# Shaping a nanobody against an ArnR1-like winged helix protein

The target is an ArnR1-like winged helix-turn-helix domain-containing protein, and the sequence used here may be just one domain of it.

Target sequence: MSSSRRKPSEIVLEILDCIVDKGEATRWDLTKILGTTWQFHHWIEDFLLKERFITERKEKNHYFYSITDLGVQFYELLKNGKLLKAFIKISGKRLRR

Starting nanobody: EVQLVESGGGLVQPGGSLTLSCAASGSIRYFNLVAWYRQAPGKKRELVAGIRLSGRTDYMDSVKGRFTISRDNAKNSVYLQMNSLRAEDTAVYYCTARKISPGSGRITDYWGQGTLVTVSS

Both chains are numbered sequentially, without an antibody numbering scheme. The site spans two helical stretches of the target, D17 to K22 and D69 to K79, along with neighboring loops and strands. Target V20 and V72 offer nonpolar surface among the acidic D21, D69 and E76.

All structures and binding outcomes here come from a structure prediction model, and none is measured. Each candidate is compared with the parent sequence, the best design up to that point. Residues belong to the binder unless identified as the target's.

## The helical face and the strand edge

The first candidate is L53I/S104T. In CDR2, L53 rests against target V20 and V72, while S104 in CDR3 only grazes target R57. The calculation favors the pair, which becomes the parent sequence. I53 keeps both valine contacts and reaches target Y75, and T104 stays peripheral. Elsewhere, Y30 gains packing against target Q73, and R56 loses its salt bridge to target D21. Better overall packing may explain the gain, but neither swap can be credited alone.

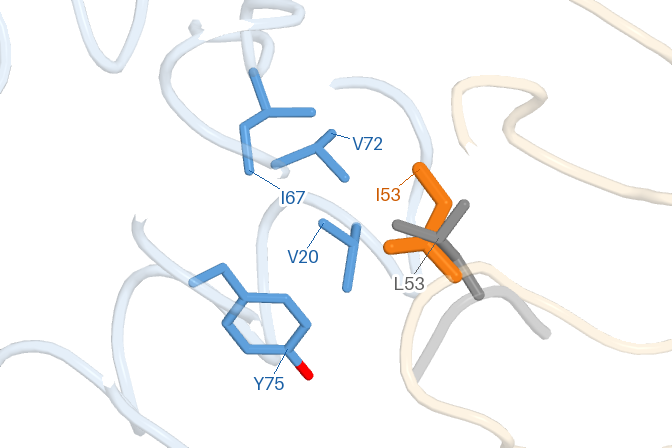
L53I is shown with the old side chain in gray, the new one in orange, and target V20, I67, V72 and Y75 in blue. Throughout, dashed lines are the polar contacts of just the one model drawn; the text counts only contacts that most of the models share.

Y30R/S54I alters CDR1 and CDR2. Y30 lies across target D69, V72 and Q73 and hydrogen-bonds to the last. S54 hydrogen-bonds to target D21 and, through its backbone, to target K79. This candidate is a far poorer predicted binder. No reliable binding arrangement emerges, plausibly because arginine lacks the aromatic ring and isoleucine lacks the hydroxyl that suits an aspartate partner.

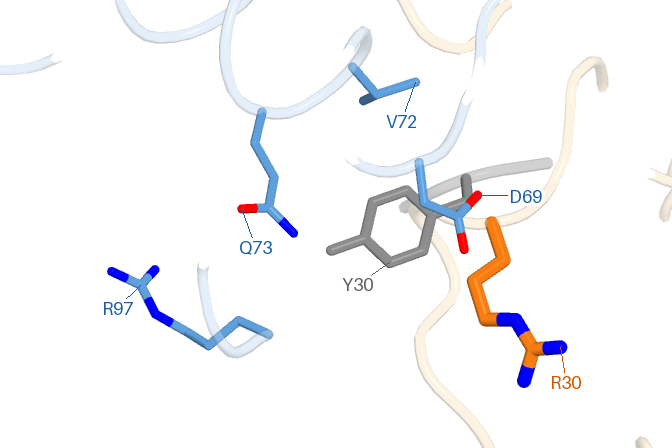
Y30R is laid onto the parent's pose near target D69, V72 and Q73.

Y30F/G105N removes the hydroxyl from that same tyrosine and adds a side chain to G105, which lightly touches target E24 and R57. The calculation strongly disfavors it and cannot place the binder with confidence. Phenylalanine cannot make the side-chain hydrogen bond to target Q73, and asparagine may restrict a loop that needs glycine's flexibility. Either could be responsible.

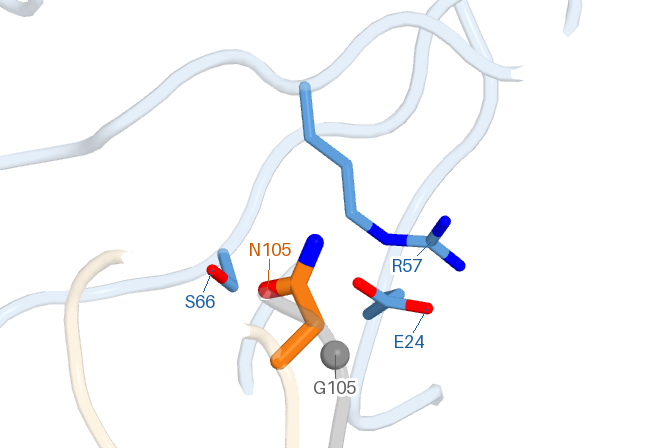
G105N is overlaid on the parent's pose beside target E24, R57 and S66.

P102S/G105I changes only CDR3, where P102 sits against target T68 and G105 skims target E24 and R57. Predicted binding is far poorer, and the docking is uncertain. Serine loosens a rigid position while isoleucine stiffens a flexible one, so the loop may lose its shape.

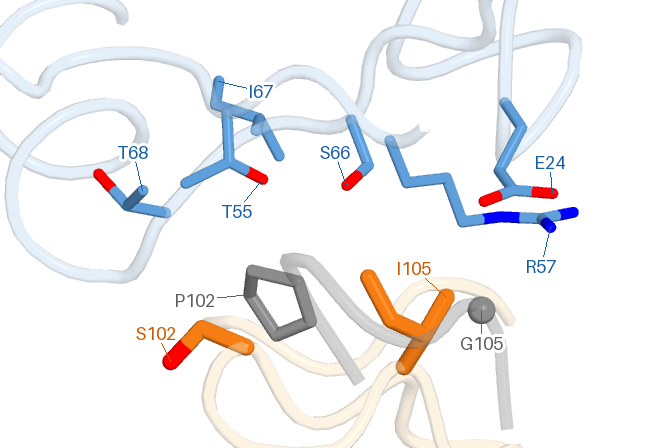
P102S and G105I are placed on the parent's pose with target E24, R57, S66, I67 and T68.

## Around the target's glycine loop

In R52K/I100H, the outgoing R52 packs against target D21 and hydrogen-bonds to its backbone, while I100 covers target G23 and E24. The result is a better predicted binder, and both swaps carry forward. K52 preserves the arginine's contacts, and H100 keeps only target G23. G103 shifts its backbone hydrogen bond from target T55 to S66, while Y30 loses its packing on target Q73. CDR3 may be seated better, although the contacts give no clear cause.

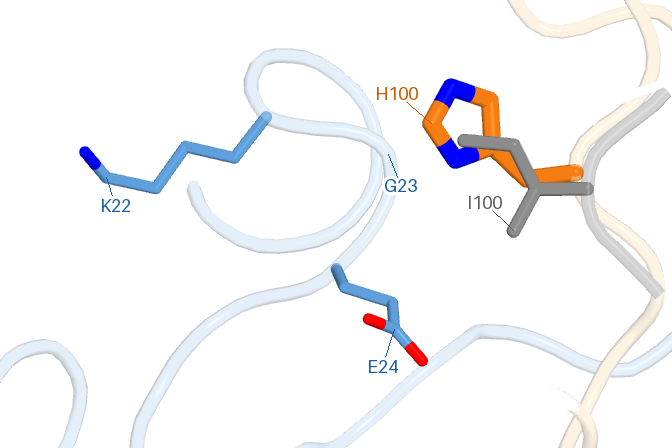
I100H appears beside target K22, G23 and E24.

I53L/H100Y replaces the isoleucine touching target V20, V72 and Y75 and the histidine touching target G23. The calculation is essentially indifferent, so the parent sequence stays. L53 loses target Y75, and Y100 still rests on target G23. A glycine leaves its backbone exposed, which may let either ring lie against it.

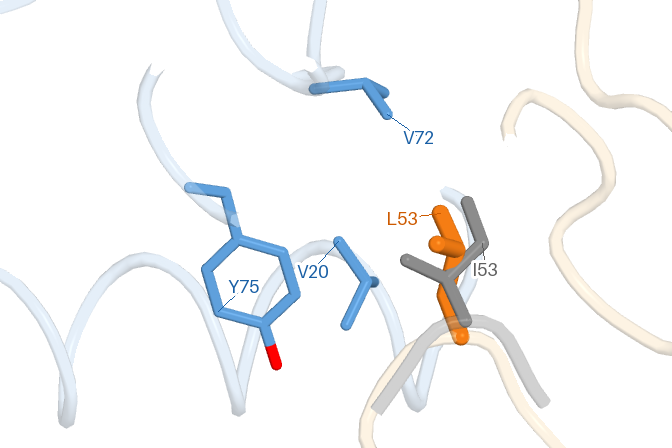
I53L is shown among target V20, V72 and Y75.

## Polar contacts and the CDR3 turn

R29N/G103L changes the arginine that forms a salt bridge with target E76 and the glycine whose backbone bonds to target S66. It is strongly disfavored by the calculation, which yields no trustworthy complex. Asparagine is shorter than arginine and uncharged, while leucine may crowd the close approach to the target strand. Their effects cannot be separated.

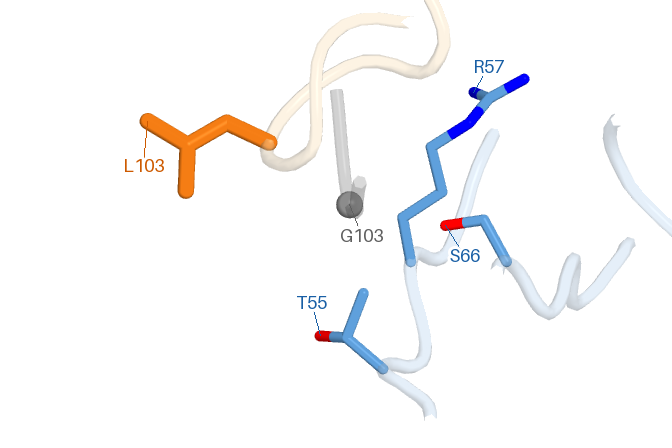
G103L is laid onto the parent's pose near target T55, R57 and S66.

R29T/S54K again replaces the partner of target E76, together with the serine bonded to target D21 and K79. A much poorer predicted binder results, with no dependable pose. Threonine cannot form the salt bridge. Lysine complements the nearby acids in charge, but it may be too long for the space serine occupies.

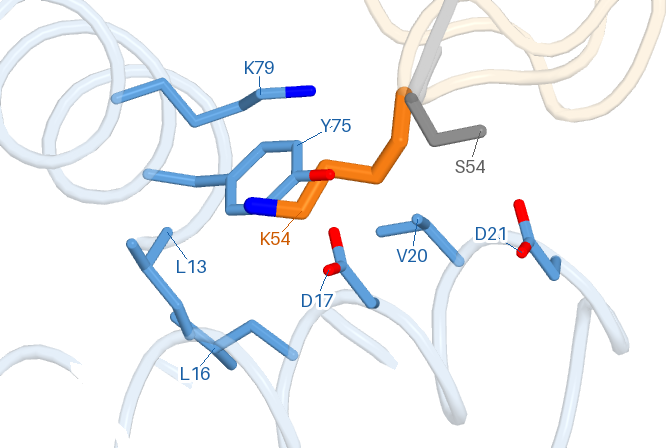
S54K is overlaid on the parent's pose among target D17, V20, D21, Y75 and K79.

I53L/P102S revisits I53, against target V20, V72 and Y75, and P102, now against target I67 and T68. Predicted binding is about unchanged, and neither swap is kept. L53 retains all its partners this time. S102 keeps only target T68, while G103 adds a backbone hydrogen bond to target T55. Leucine and isoleucine seem nearly interchangeable at position 53. The tolerance for serine also suggests that G105I is the main liability in P102S/G105I, although the parent sequences differ.

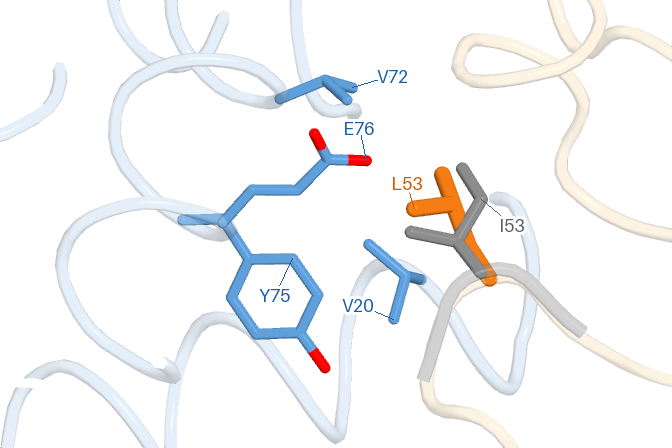
I53L is drawn with target V20, V72, Y75 and E76.

## Behind the contact surface

V34L/S101V changes a CDR1 residue and a CDR3 residue, neither in consistent contact with the target. The candidate is favored by the calculation and becomes the parent sequence. The new residues make no steady contact either, but Y30 regains its packing on target Q73. Direct contacts do not explain the gain, which may come from better support of the loops.

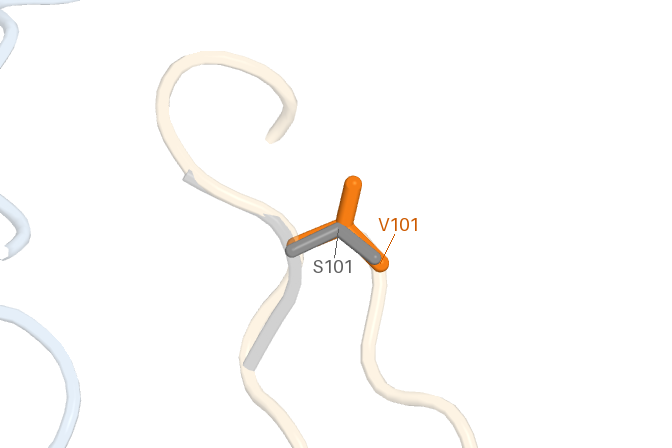
S101V is shown with no target residue close enough to draw.

## The acidic helix residues

S54Y/G105L enlarges two small residues: S54, bonded to target D21 and K79, and G105, at the fringe of target E24 and R57. The calculation heavily disfavors it and finds no convincing placement. Every larger replacement at either position has fared similarly, suggesting limited room or backbone strain, though each comes with a second swap.

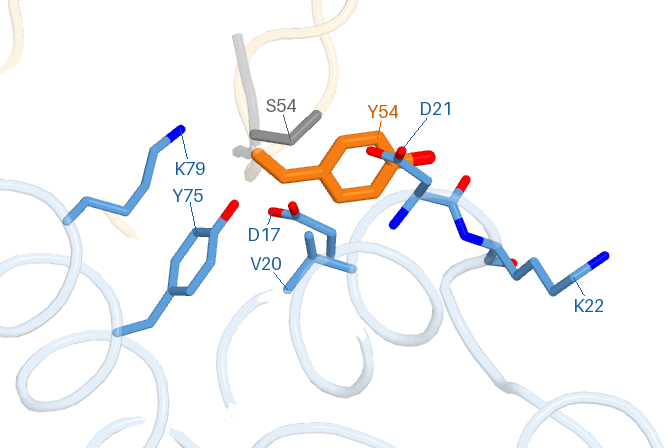
S54Y is placed on the parent's pose near target D17, V20, D21, Y75 and K79.

R29E/R56H replaces two arginines, which in this parent form salt bridges with target E76 and D21, respectively. It is a far poorer predicted binder, and its orientation is unresolved. Glutamate would face a like charge, and histidine is mostly neutral, so lost charge complementarity is a likely cause.

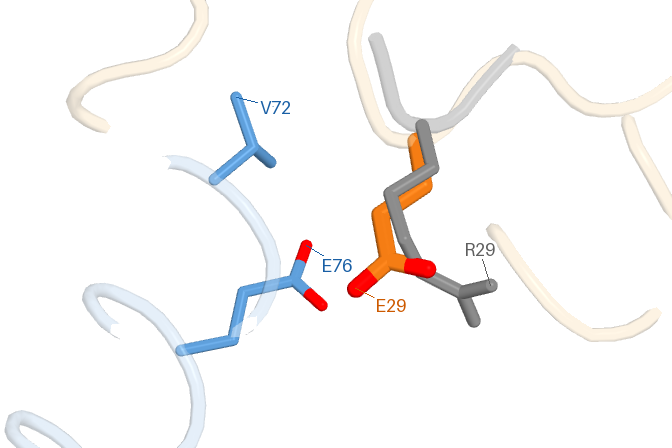
R29E is laid onto the parent's pose beside target V72 and E76.

R29K/T104Q puts lysine in place of the arginine paired with target E76, and glutamine in place of the threonine brushing target R57. The calculation strongly disfavors the combination. K29 makes only glancing contact with target V72, Q73 and E76. Q104 remains marginal, and P102 loses target I67. Positive charge alone may be insufficient at position 29, where arginine's broad guanidinium group offers more ways to hydrogen-bond, but Q104 could also contribute.

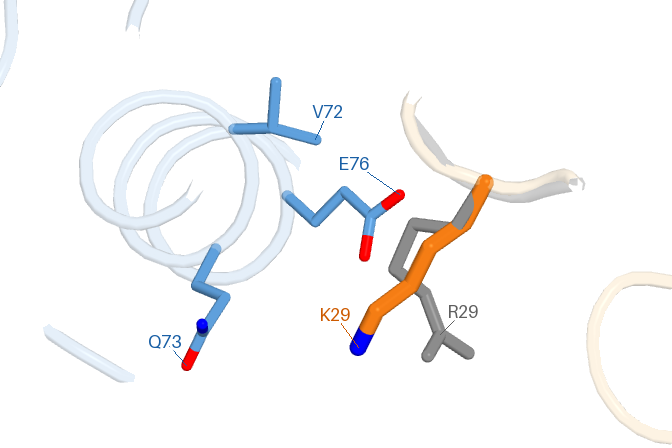
R29K appears with target V72, Q73 and E76.

## Packing by CDR1 and CDR3

Y30V/P102L exchanges the tyrosine spanning target D69, V72 and Q73 and the proline on target I67 and T68. This is a poorer predicted binder. V30 reaches only target D69, and L102 only target T68. R29 leaves target E76 to pair with target D69 and pack against target V72 and Q73. K99 loses its own salt bridge to target D69, and G103 its bond to target S66. The arginine seems to move into space vacated by the ring, disturbing the surrounding network.

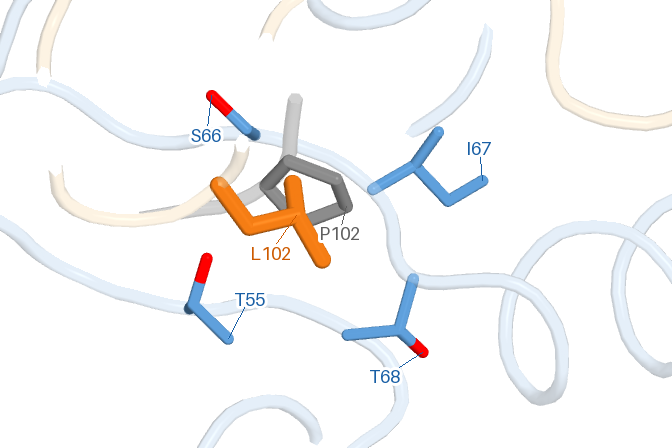
P102L is shown against target T55, S66, I67 and T68.

F31L/H100L replaces F31, which has no lasting target contact, and H100, which lies on target G23. The pair is disfavored by the calculation. L31 likewise makes no steady contact, while L100 touches both target G23 and E24, so the contacts leave the result unexplained. F31 may brace CDR1, or position 100 may prefer a ring.

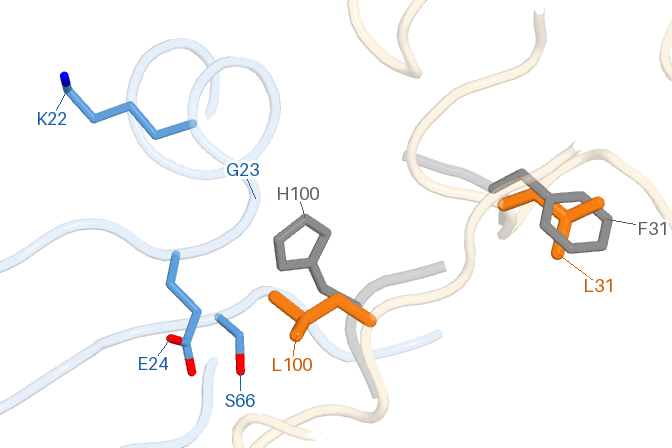
H100L and F31L are drawn with target K22, G23, E24 and S66.

R29K/P102R changes the arginine bridging to target E76 and the proline resting on target I67 and T68. Predicted binding is far poorer. K29 keeps the salt bridge here, while R102 packs against target I67 and pairs with target D69. New contacts also link N32, I53 and S54 to target V20, D21 and D17, respectively. However, Y30 loses its packing on target D69 and Q73 and its hydrogen bond to the latter. The added contacts apparently fail to compensate for unseating the tyrosine.

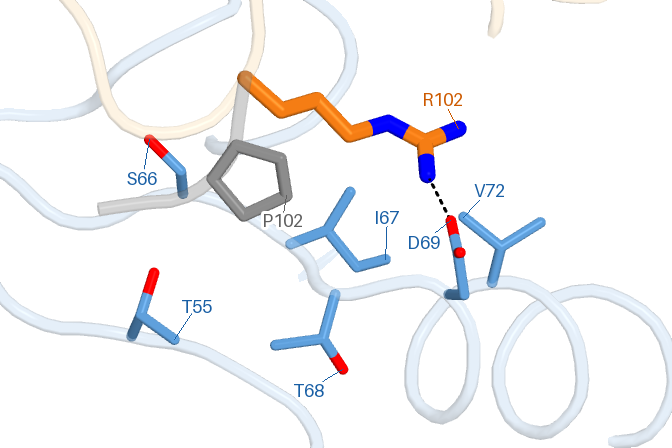
P102R appears near target S66, I67, T68, D69 and V72.

## The whole interface

The best design is the V34L/S101V candidate, which carries V34L/R52K/L53I/I100H/S101V/S104T relative to the start. It is a far better predicted binder than the starting nanobody, and its interface is modelled with moderate confidence.

Final sequence: EVQLVESGGGLVQPGGSLTLSCAASGSIRYFNLLAWYRQAPGKKRELVAGIKISGRTDYMDSVKGRFTISRDNAKNSVYLQMNSLRAEDTAVYYCTARKHVPGTGRITDYWGQGTLVTVSS

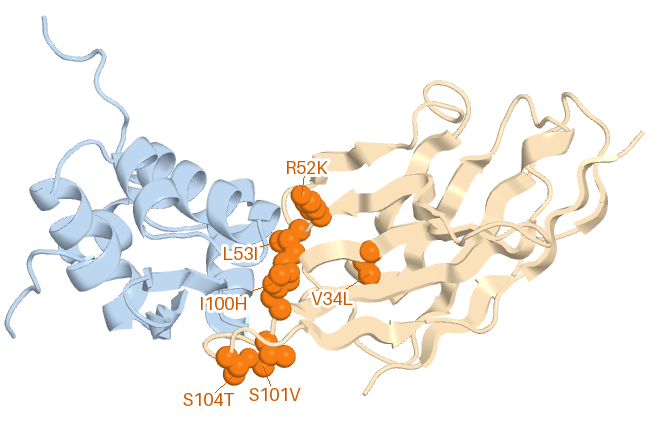
The final complex shows the target in pale blue and the binder in pale orange, with side chains that differ from the start as orange spheres.

Because swaps come in pairs, preferences at single positions are inferences. On the helical face, the predictions favor arginine at binder position 29 for target E76, and tyrosine at 30 across target D69, V72 and Q73. They favor isoleucine or leucine at 53 over target V20 and V72, with a small hydrogen-bonding serine at 54. Basic K52 and R56 meet target D21, and K99 pairs with target D69.

In CDR3, the predictions favor histidine or tyrosine at 100 against target G23, proline or serine at 102, and glycine at 103 and 105. Behind the contacts, they support keeping F31 and the L34/V101 pair. They argue against replacing R29 or Y30, even conservatively, and against adding bulk at positions 54, 102, 103 or 105.